The target is an FMN-binding domain-containing protein from a Bacteroidota bacterium, possibly just one domain of it. The site comprised a strand, neighbouring loops and part of a helix.

Target sequence: MKKGVGIFVFCIISINCLAQYDMNFAPKQLTKEIKNTYQCEHAVLIRLNDSLVLDSLHERYYKIGHCQQHTGYVFIGRVKTCRAGVCSLPDKFSNEGYEYFDYFILFDSTATVRAVKIFNYEASHGHEITVKKWLNQFIGFDASYELVVGKNVDAISGATISVHSITYDISLRTSILKQYISGLFQTKQISNLYEQQ

Starting nanobody (VHH): QVQLQESGGGLVQAGGSLRLSCAASGRTSELNNAGWFRQAPGKEREFVAAIRWKSGSTNYADSVKGRFTISRDNAKNTVYLQMNSLKPEDTAVYYCAANLIRGGILIFDYWGQGTQVTVSS

The two are predicted to dock like this:
């Protein structure tokens, strides 16, 4: 066991790290929201090129197909909500993992936001951003203007990190998709968008 | 990772039949669904048919219902598309697609290279 203590601790840490990295790309809430948003009972999701994301283990874009009256897109991904000095990724066996939530964005054919939903919240604070009424304020965002917490995005006392993290991520994902569908997408441009934060 | 390889495409006269095959290799024990898409010149890729691997339940595009049949062979990790009563409008590159992740919605993460089907009048 003392030689297995390293293996046991590593297995426990690996199990916890795997659980934190296990991404559900097919949450049942996604099916419900697509049906509600597009009135589309038999939609299929077509994975877009991974060059649109930096971390394909936790981030994907899909095109919505087999939906006769509507063409749309999905982003589904993980957002880190690290506290200052607590965010330790990549982890070298730190016991302090990272906090995060998993969410998706539904877009129409012009990359305009139609819905935002959080389906997995793994942080100690900021659960207030999971409320539908608060998330609905992103509906209609099309990357033609800046999202600014405290101006056009409501701040939430006690949820500052989560509010800023999701607001930034929605802006980023919308901008990338807009470039993709307009034919201006290039891998170099996407890297610049990620780096300009 | 899963690799998909289509075969069985070719030239056929209108009213004829073809059977497409898609062999999956790699991490095939986790196959959840497979399907077929097609892309005609100058058009967007469109859904044709899908099958859920375990249940065998199927979905079809309206344009192919009654003419096309999707099936699979779990032991061979192969999905088939039987295409009957072919029309010139069926002319396209046919792509096999699959997913390993369980879910209620049909998702297609992995793609083959495609096989040409040409239907002459």
């Amino acid at each position: 066991m003392k030689k297995g203590v390293g293996i046991f601790v590593f297995c426990i840490i690996s199990i916890n790290c795997l659980a934190q990295y296990d991404m559900n790309f097919a949450p049942k809430q996604l099916t419900k929201e697509i049906k509600n948003t597009y009135q589309c009972e038999h939609a299929v999701l077509i994975r877009l090129n991974d060059s649109l994301v930096l971390d394909s283990l936790h981030e994907r874009y899909y095109k919505i197909g087999h939906c006769q009256q509507h063409t749309g897109y999905v982003f589904i991904g993980r957002v880190k909500t690290c506290r200052a000095g607590v965010c330790s990724l990549p982890d070298k066996f730190s016991n302090e993992g990272y906090e995060y939530f998993d969410y998706f964005i539904l877009f129409d054919s012009t990359a305009t936001v139609r819905a935002v939903k959080i389906f997995n919240y793994e942080a100690s604070h900021g659960h207030e951003i999971t409320v539908k009424k608060w998330l609905n304020q992103f509906i209609g965002f099309d990357a033609s203007y800046e999202l600014v917490v405290g101006k056009n995005v409501d701040a939430i006392s006690g949820a500052t990190i989560s509010v800023h993290s999701i607001t930034y991520d929605i802006s980023l994902r919308t901008s990338i998709l807009k470039q993709y569908i307009s034919g201006l997408f290039q891998t170099k441009q996407i890297s610049n968008l990620y780096e300009q934060q | 990772q899963v690799q998909l390889q289509e075969s069985g495409g070719g030239l056929v006269q209108a009213g004829g039949s073809l059977r497409l095959s898609c062999a999956a290799s790699g991490r095939t024990s986790e196959l959840n669904n497979a399907g077929w898409f097609r892309q005609a010149p100058g058009k967007e890729r469109e859904f044709v048919a899908a099958i859920r691997w375990k249940s065998g339940s199927t979905n079809y595009a309206d344009s192919v219902k009654g003419r096309f049949t999707i099936s699979r062979d779990n032991a061979k990790n192969t999905v088939y598309l039987q295409m009957n009563s072919l029309k010139p409008e069926d002319t396209a590159v046919y792509y096999c697609a699959a997913n390993l992740i369980r879910g209620g919605i049909l998702i297609f993460d992995y793609w083959g290279q495609g096989t040409q089907v040409t239907v002459s009048s």

Numbering is sequential along each chain, rather than following an antibody scheme. All structures and effects on binding were computed, not measured.

Initially, the binder's CDR3 residues L106 and F108 made backbone hydrogen bonds with the target strand at L45 and R47. Binder framework residues F37, F47 and W111 together covered target V44, I46 and H66, while binder E44 formed a salt bridge with target K63. Each variant was made from, and compared with, the best design so far, called the parent.

## Variant 1: I101T

The first change, I101T in CDR3, was predicted to enhance binding. Isoleucine had rested against target F25, whereas the smaller, polar threonine only grazed F25 and A26. These contacts did not explain the gain. This variant became the parent.

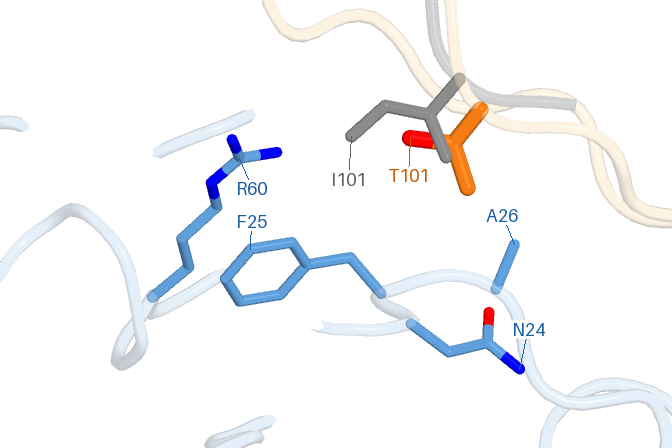
I101T near target F25, A26 and R60, with the old side chain gray, the new one orange and target residues blue. Each close-up shows one of several predicted models, with close polar atoms joined by dashes; the text counts only contacts that most of the models share.

## Variant 2: I105L

I105L in CDR3 gave what was likely a poorer binder than the parent. Isoleucine had lain against target A43 and L45; leucine, which branches farther from the backbone, met the target's helix at L30 and T31 instead. In this background the exchange apparently did not pay.

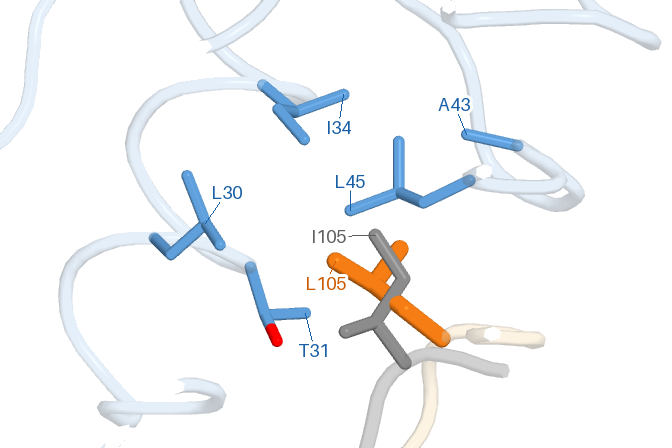
I105L with target L30, T31, A43 and L45.

## Variant 3: I105V

With I105V, the predicted interaction was far weaker than the parent's. Valine retained target A43 and L45 and added T31, so no lost contact accounted for the drop. Being one carbon shorter, it may have filled the space less well.

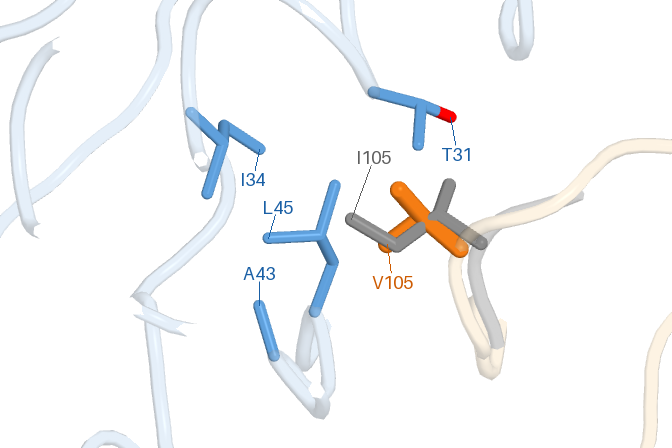
I105V with target T31, A43 and L45.

## Variant 4: K54S, I105L, D109E

The binder with K54S, I105L and D109E was expected to bind far more tightly than the parent. Binder position 54, in CDR2, made no lasting contact before or after. Leucine traded target A43 and L45 for A26, L30 and T31. In CDR3, glutamate gave up aspartate's hydrogen bond to target Y62 but formed salt bridges with both R47 and R60, where aspartate had bridged only R60.

Binder T101 also gained a hydrogen bond to target R60, while binder I107 lost target A26. This comparison alone could not apportion credit. All three changes were carried forward.

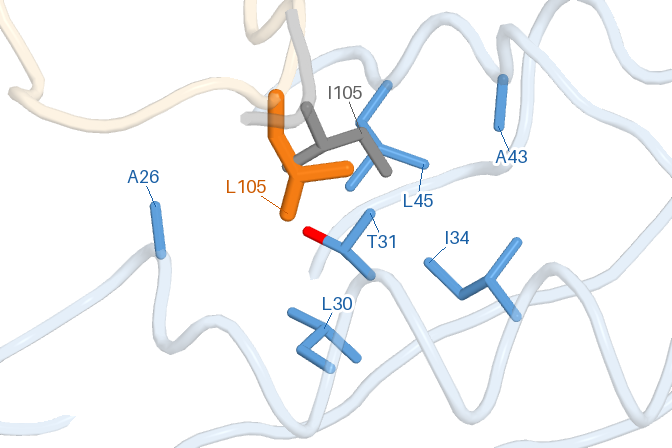
I105L with target A26, L30, T31, A43 and L45.

## Variant 5: E109D

Next came E109D, which greatly diminished predicted binding. Aspartate recovered target Y62 but lost the salt bridge to R47, and binder T101 lost its contacts with target F25 and R60. This reversal isolated position 109: with charge unchanged, glutamate's extra methylene probably supplied the reach to engage both arginines.

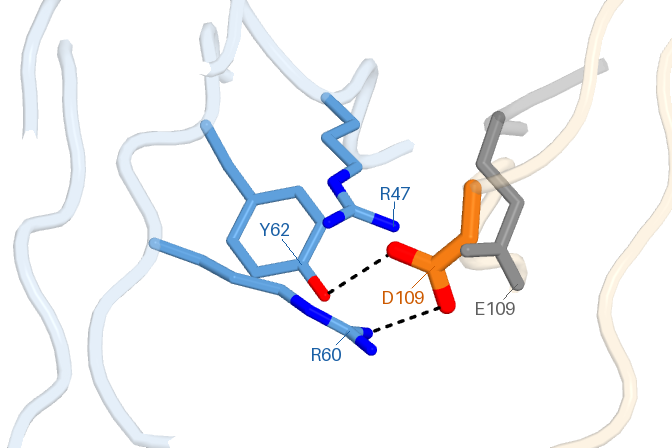
E109D with target R47, R60 and Y62.

## Variant 6: T101I

T101I likely made a poorer binder than the parent. Threonine had contacted target F25 and hydrogen-bonded to R60; isoleucine, lacking a hydroxyl, merely brushed them. As in variant 1, the smaller polar residue seemed the better fit.

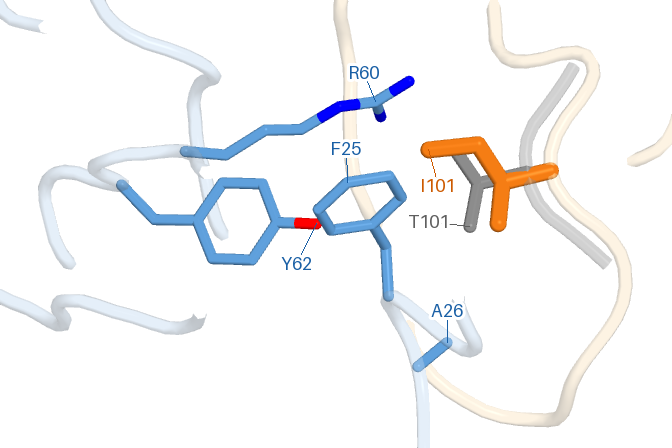
T101I with target F25, A26, R60 and Y62.

## Variant 7: N59S, I107V

For N59S with I107V, the predicted interaction was weaker than the parent's. In CDR2, serine lost asparagine's faint contact with target H42. In CDR3, valine met target L45 and Y62 just as isoleucine had. Both side chains shrank, but neither could be singled out as the cause.

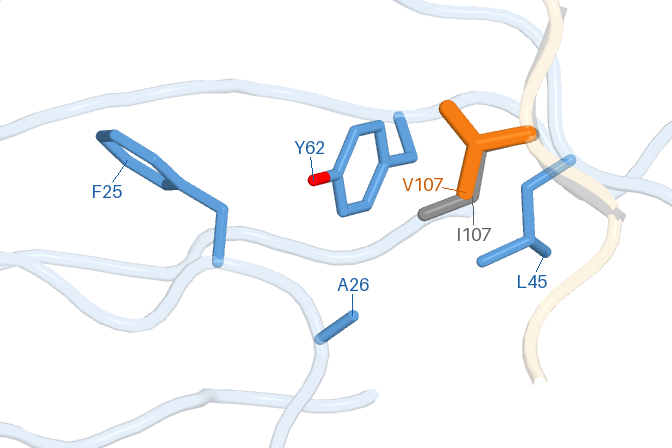
I107V with target F25, A26, L45 and Y62.

## Variant 8: N99S, L106W

The binder with N99S and L106W, both in CDR3, was expected to bind more tightly than the parent. Neither residue at 99 made a lasting target contact. Tryptophan preserved leucine's contact with target V44 and its backbone hydrogen bond to L45, and also reached H42. The broad ring offered a plausible explanation, although it was never tested alone. Both changes were carried forward.

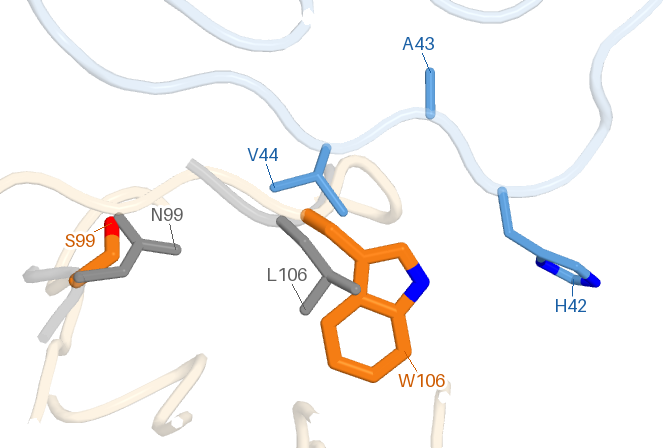
L106W and N99S with target H42, A43 and V44.

## Variant 9: L105Y

L105Y was examined next and diminished predicted binding. Tyrosine kept leucine's contacts with target A26, L30 and T31, added P27 and L45, and hydrogen-bonded to P27 and T31. The extra contacts did not explain the loss; perhaps a bulky ring with a polar tip suited this largely nonpolar spot less well.

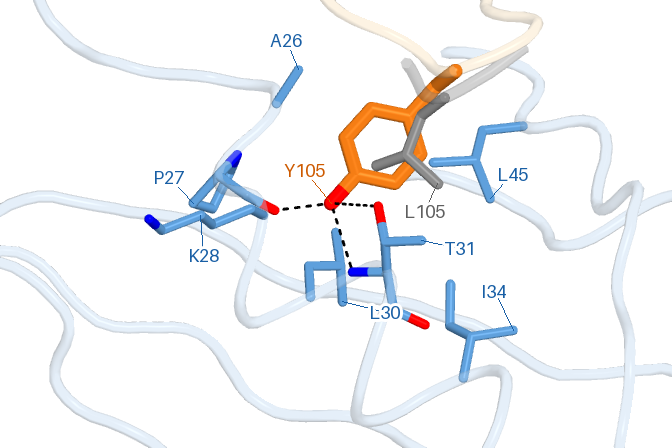
L105Y with target A26, P27, L30, T31 and L45.

## Variant 10: T101R

T101R likely made a far poorer binder than the parent. Threonine's contact with target F25 and hydrogen bond to R60 gave way to a positive charge close to R60. Binder E109 also lost its salt bridge to target R47. Repulsion and bulk probably disturbed this charged cluster.

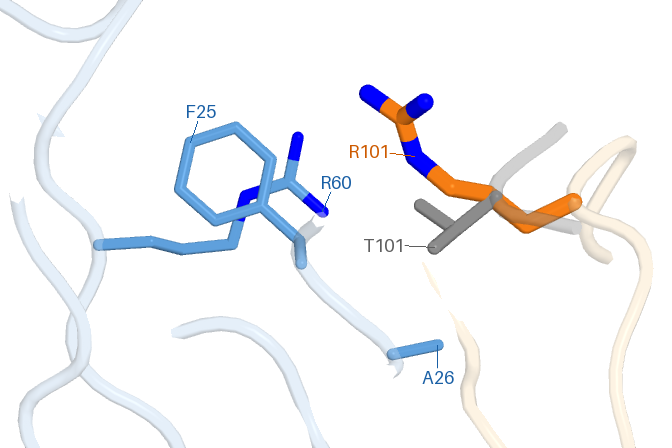
T101R with target F25, A26 and R60.

## Variant 11: L105K

With L105K, the predicted interaction was far weaker than the parent's. Lysine retained target A26 and hydrogen-bonded to T31 but lost L30. Binder T101, W106 and W111 also lost target F25, H42 and I46, respectively. A charge in this nonpolar spot may have unsettled the wider interface.

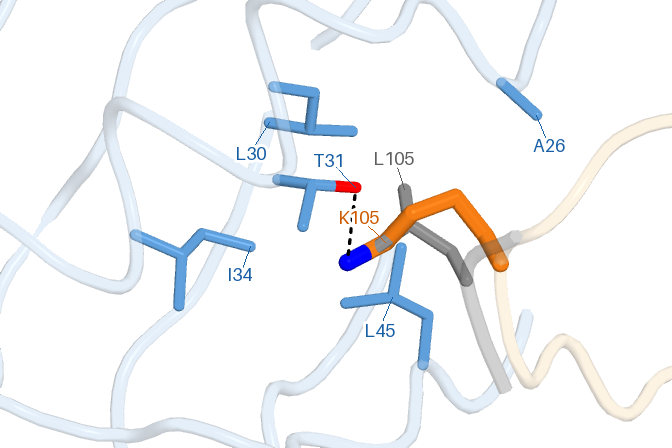
L105K with target A26, L30 and T31.

## Variant 12: L105R, F108L, E109L

The binder with L105R, F108L and E109L was expected to bind far less tightly than the parent. It could not be placed reliably on the target, so its contacts were unknown. The changes put a charge where leucine had met the target's helix, removed the binder ring lying against target V44, and eliminated the acid bridging target R47 and R60. Any of these could have contributed.

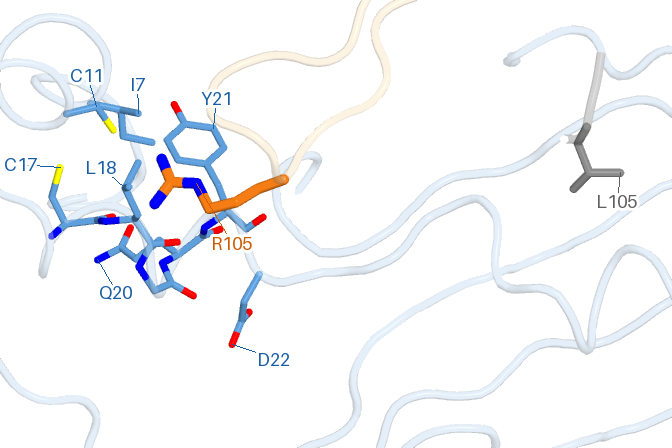
L105R, with the variant superimposed on the parent's pose, and target residues including I7, C11 and C17 to D22.

## Variant 13: L105I, E109D

Here L105I was paired with E109D, and predicted binding declined. Isoleucine left target A26, L30 and T31 for L45. Aspartate again exchanged the salt bridge to target R47 for a hydrogen bond to Y62, and binder W106 lost target H42. Given variant 5, the shorter acid could have explained the decline, leaving isoleucine's role uncertain.

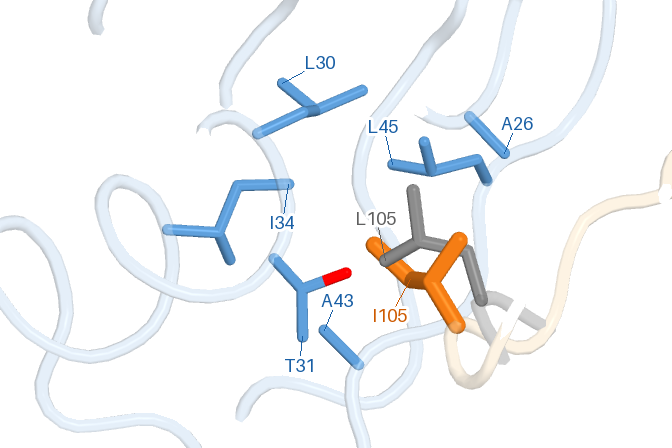
L105I with target A26, L30, T31 and L45.

## Variant 14: T101S

T101S likely made a poorer binder than the parent. Serine kept the hydrogen bond to target R60 but lost contact with F25. This suggested that threonine's methyl group mattered alongside its hydroxyl.

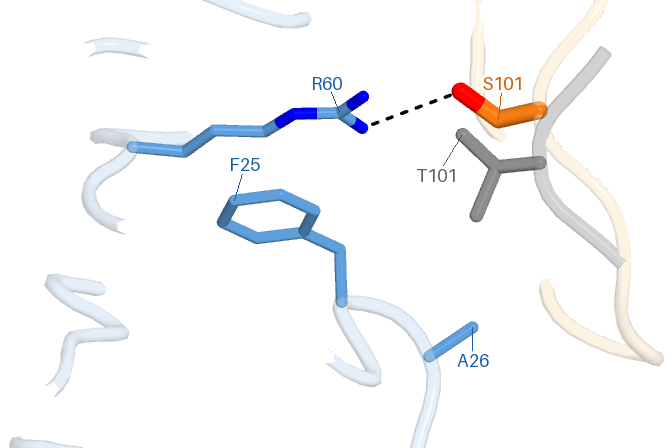
T101S with target F25, A26 and R60.

## Variant 15: N59L, L105N, E109Q

For N59L, L105N and E109Q together, the predicted interaction was far weaker than the parent's. Binder N59, which in this parent hydrogen-bonded to the backbone of target H42, became a leucine that simply rested against H42. Asparagine at 105 hydrogen-bonded to target T31 but lost L30. Neutral glutamine at 109 still touched target R47 but formed neither salt bridge. The lost charge was a plausible cause, though not an isolated one.

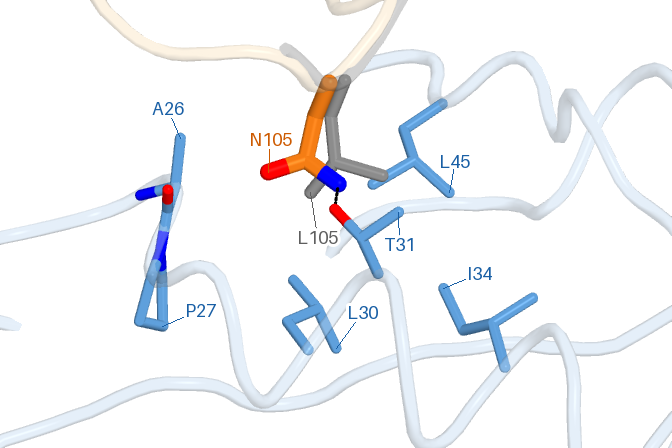
L105N with target A26, L30 and T31.

## Variant 16: T101R, R102S

The binder with T101R and R102S was expected to bind far less tightly than the parent. Arginine at 101 lost threonine's hold on target F25 and R60, while CDR3 position 102 only skimmed target A26 before and after. Removing the neighbouring positive charge thus did not rescue T101R.

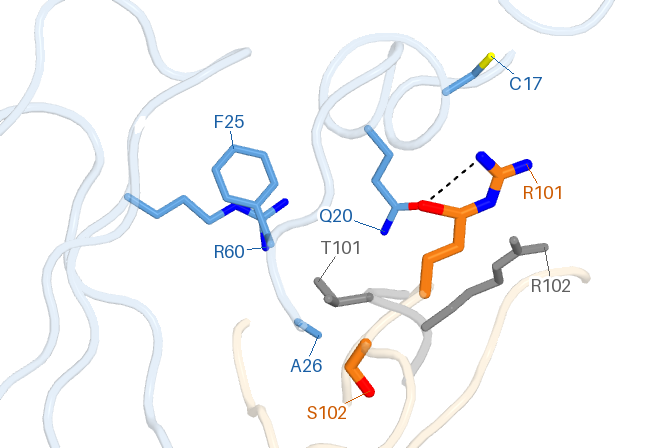
T101R and R102S with target F25, A26 and R60.

## What the predictions favored

The best design was variant 8, carrying K54S, N99S, I101T, I105L, L106W and D109E. Its modelled interface was confident, and it was predicted to bind far better than the starting nanobody.

Final sequence: QVQLQESGGGLVQAGGSLRLSCAASGRTSELNNAGWFRQAPGKEREFVAAIRWSSGSTNYADSVKGRFTISRDNAKNTVYLQMNSLKPEDTAVYYCAASLTRGGLWIFEYWGQGTQVTVSS

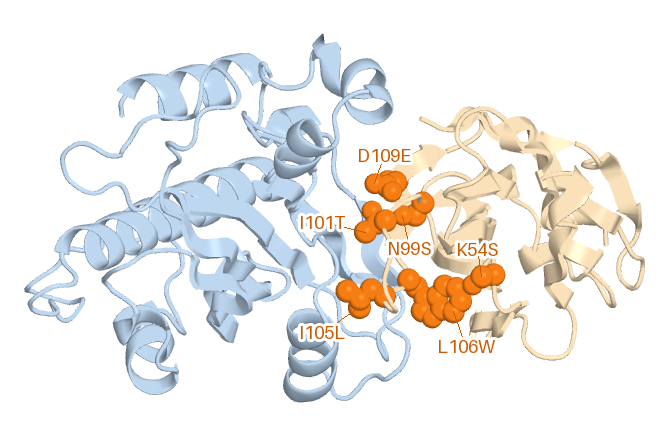
The final complex, with the target pale blue, the binder pale orange and side chains differing from the start as orange spheres.

The favored binder paired its backbone at 106 and 108 with target L45 and R47. It covered the strand's nonpolar side chains with F37, F47, I107, F108 and W111, and kept the salt bridge from its E44 to target K63. Tryptophan at binder 106 extended the coverage to target H42, whose backbone was held by binder N59. The separate contributions of binder S54, S99 and W106 remained unresolved.

The clearest preferences lay around target R47 and R60: glutamate at binder 109, long enough to reach both, and threonine at 101, offering a hydroxyl to R60 and a methyl to F25. Binder 105 suited a medium-sized aliphatic side chain. Leucine served in the best design, although isoleucine had done better while 109 was aspartate.

The predictions argued against arginine at binder 101, a shorter or uncharged residue at 109, and an undersized, aromatic or charged one at 105, even when it added contacts or hydrogen bonds.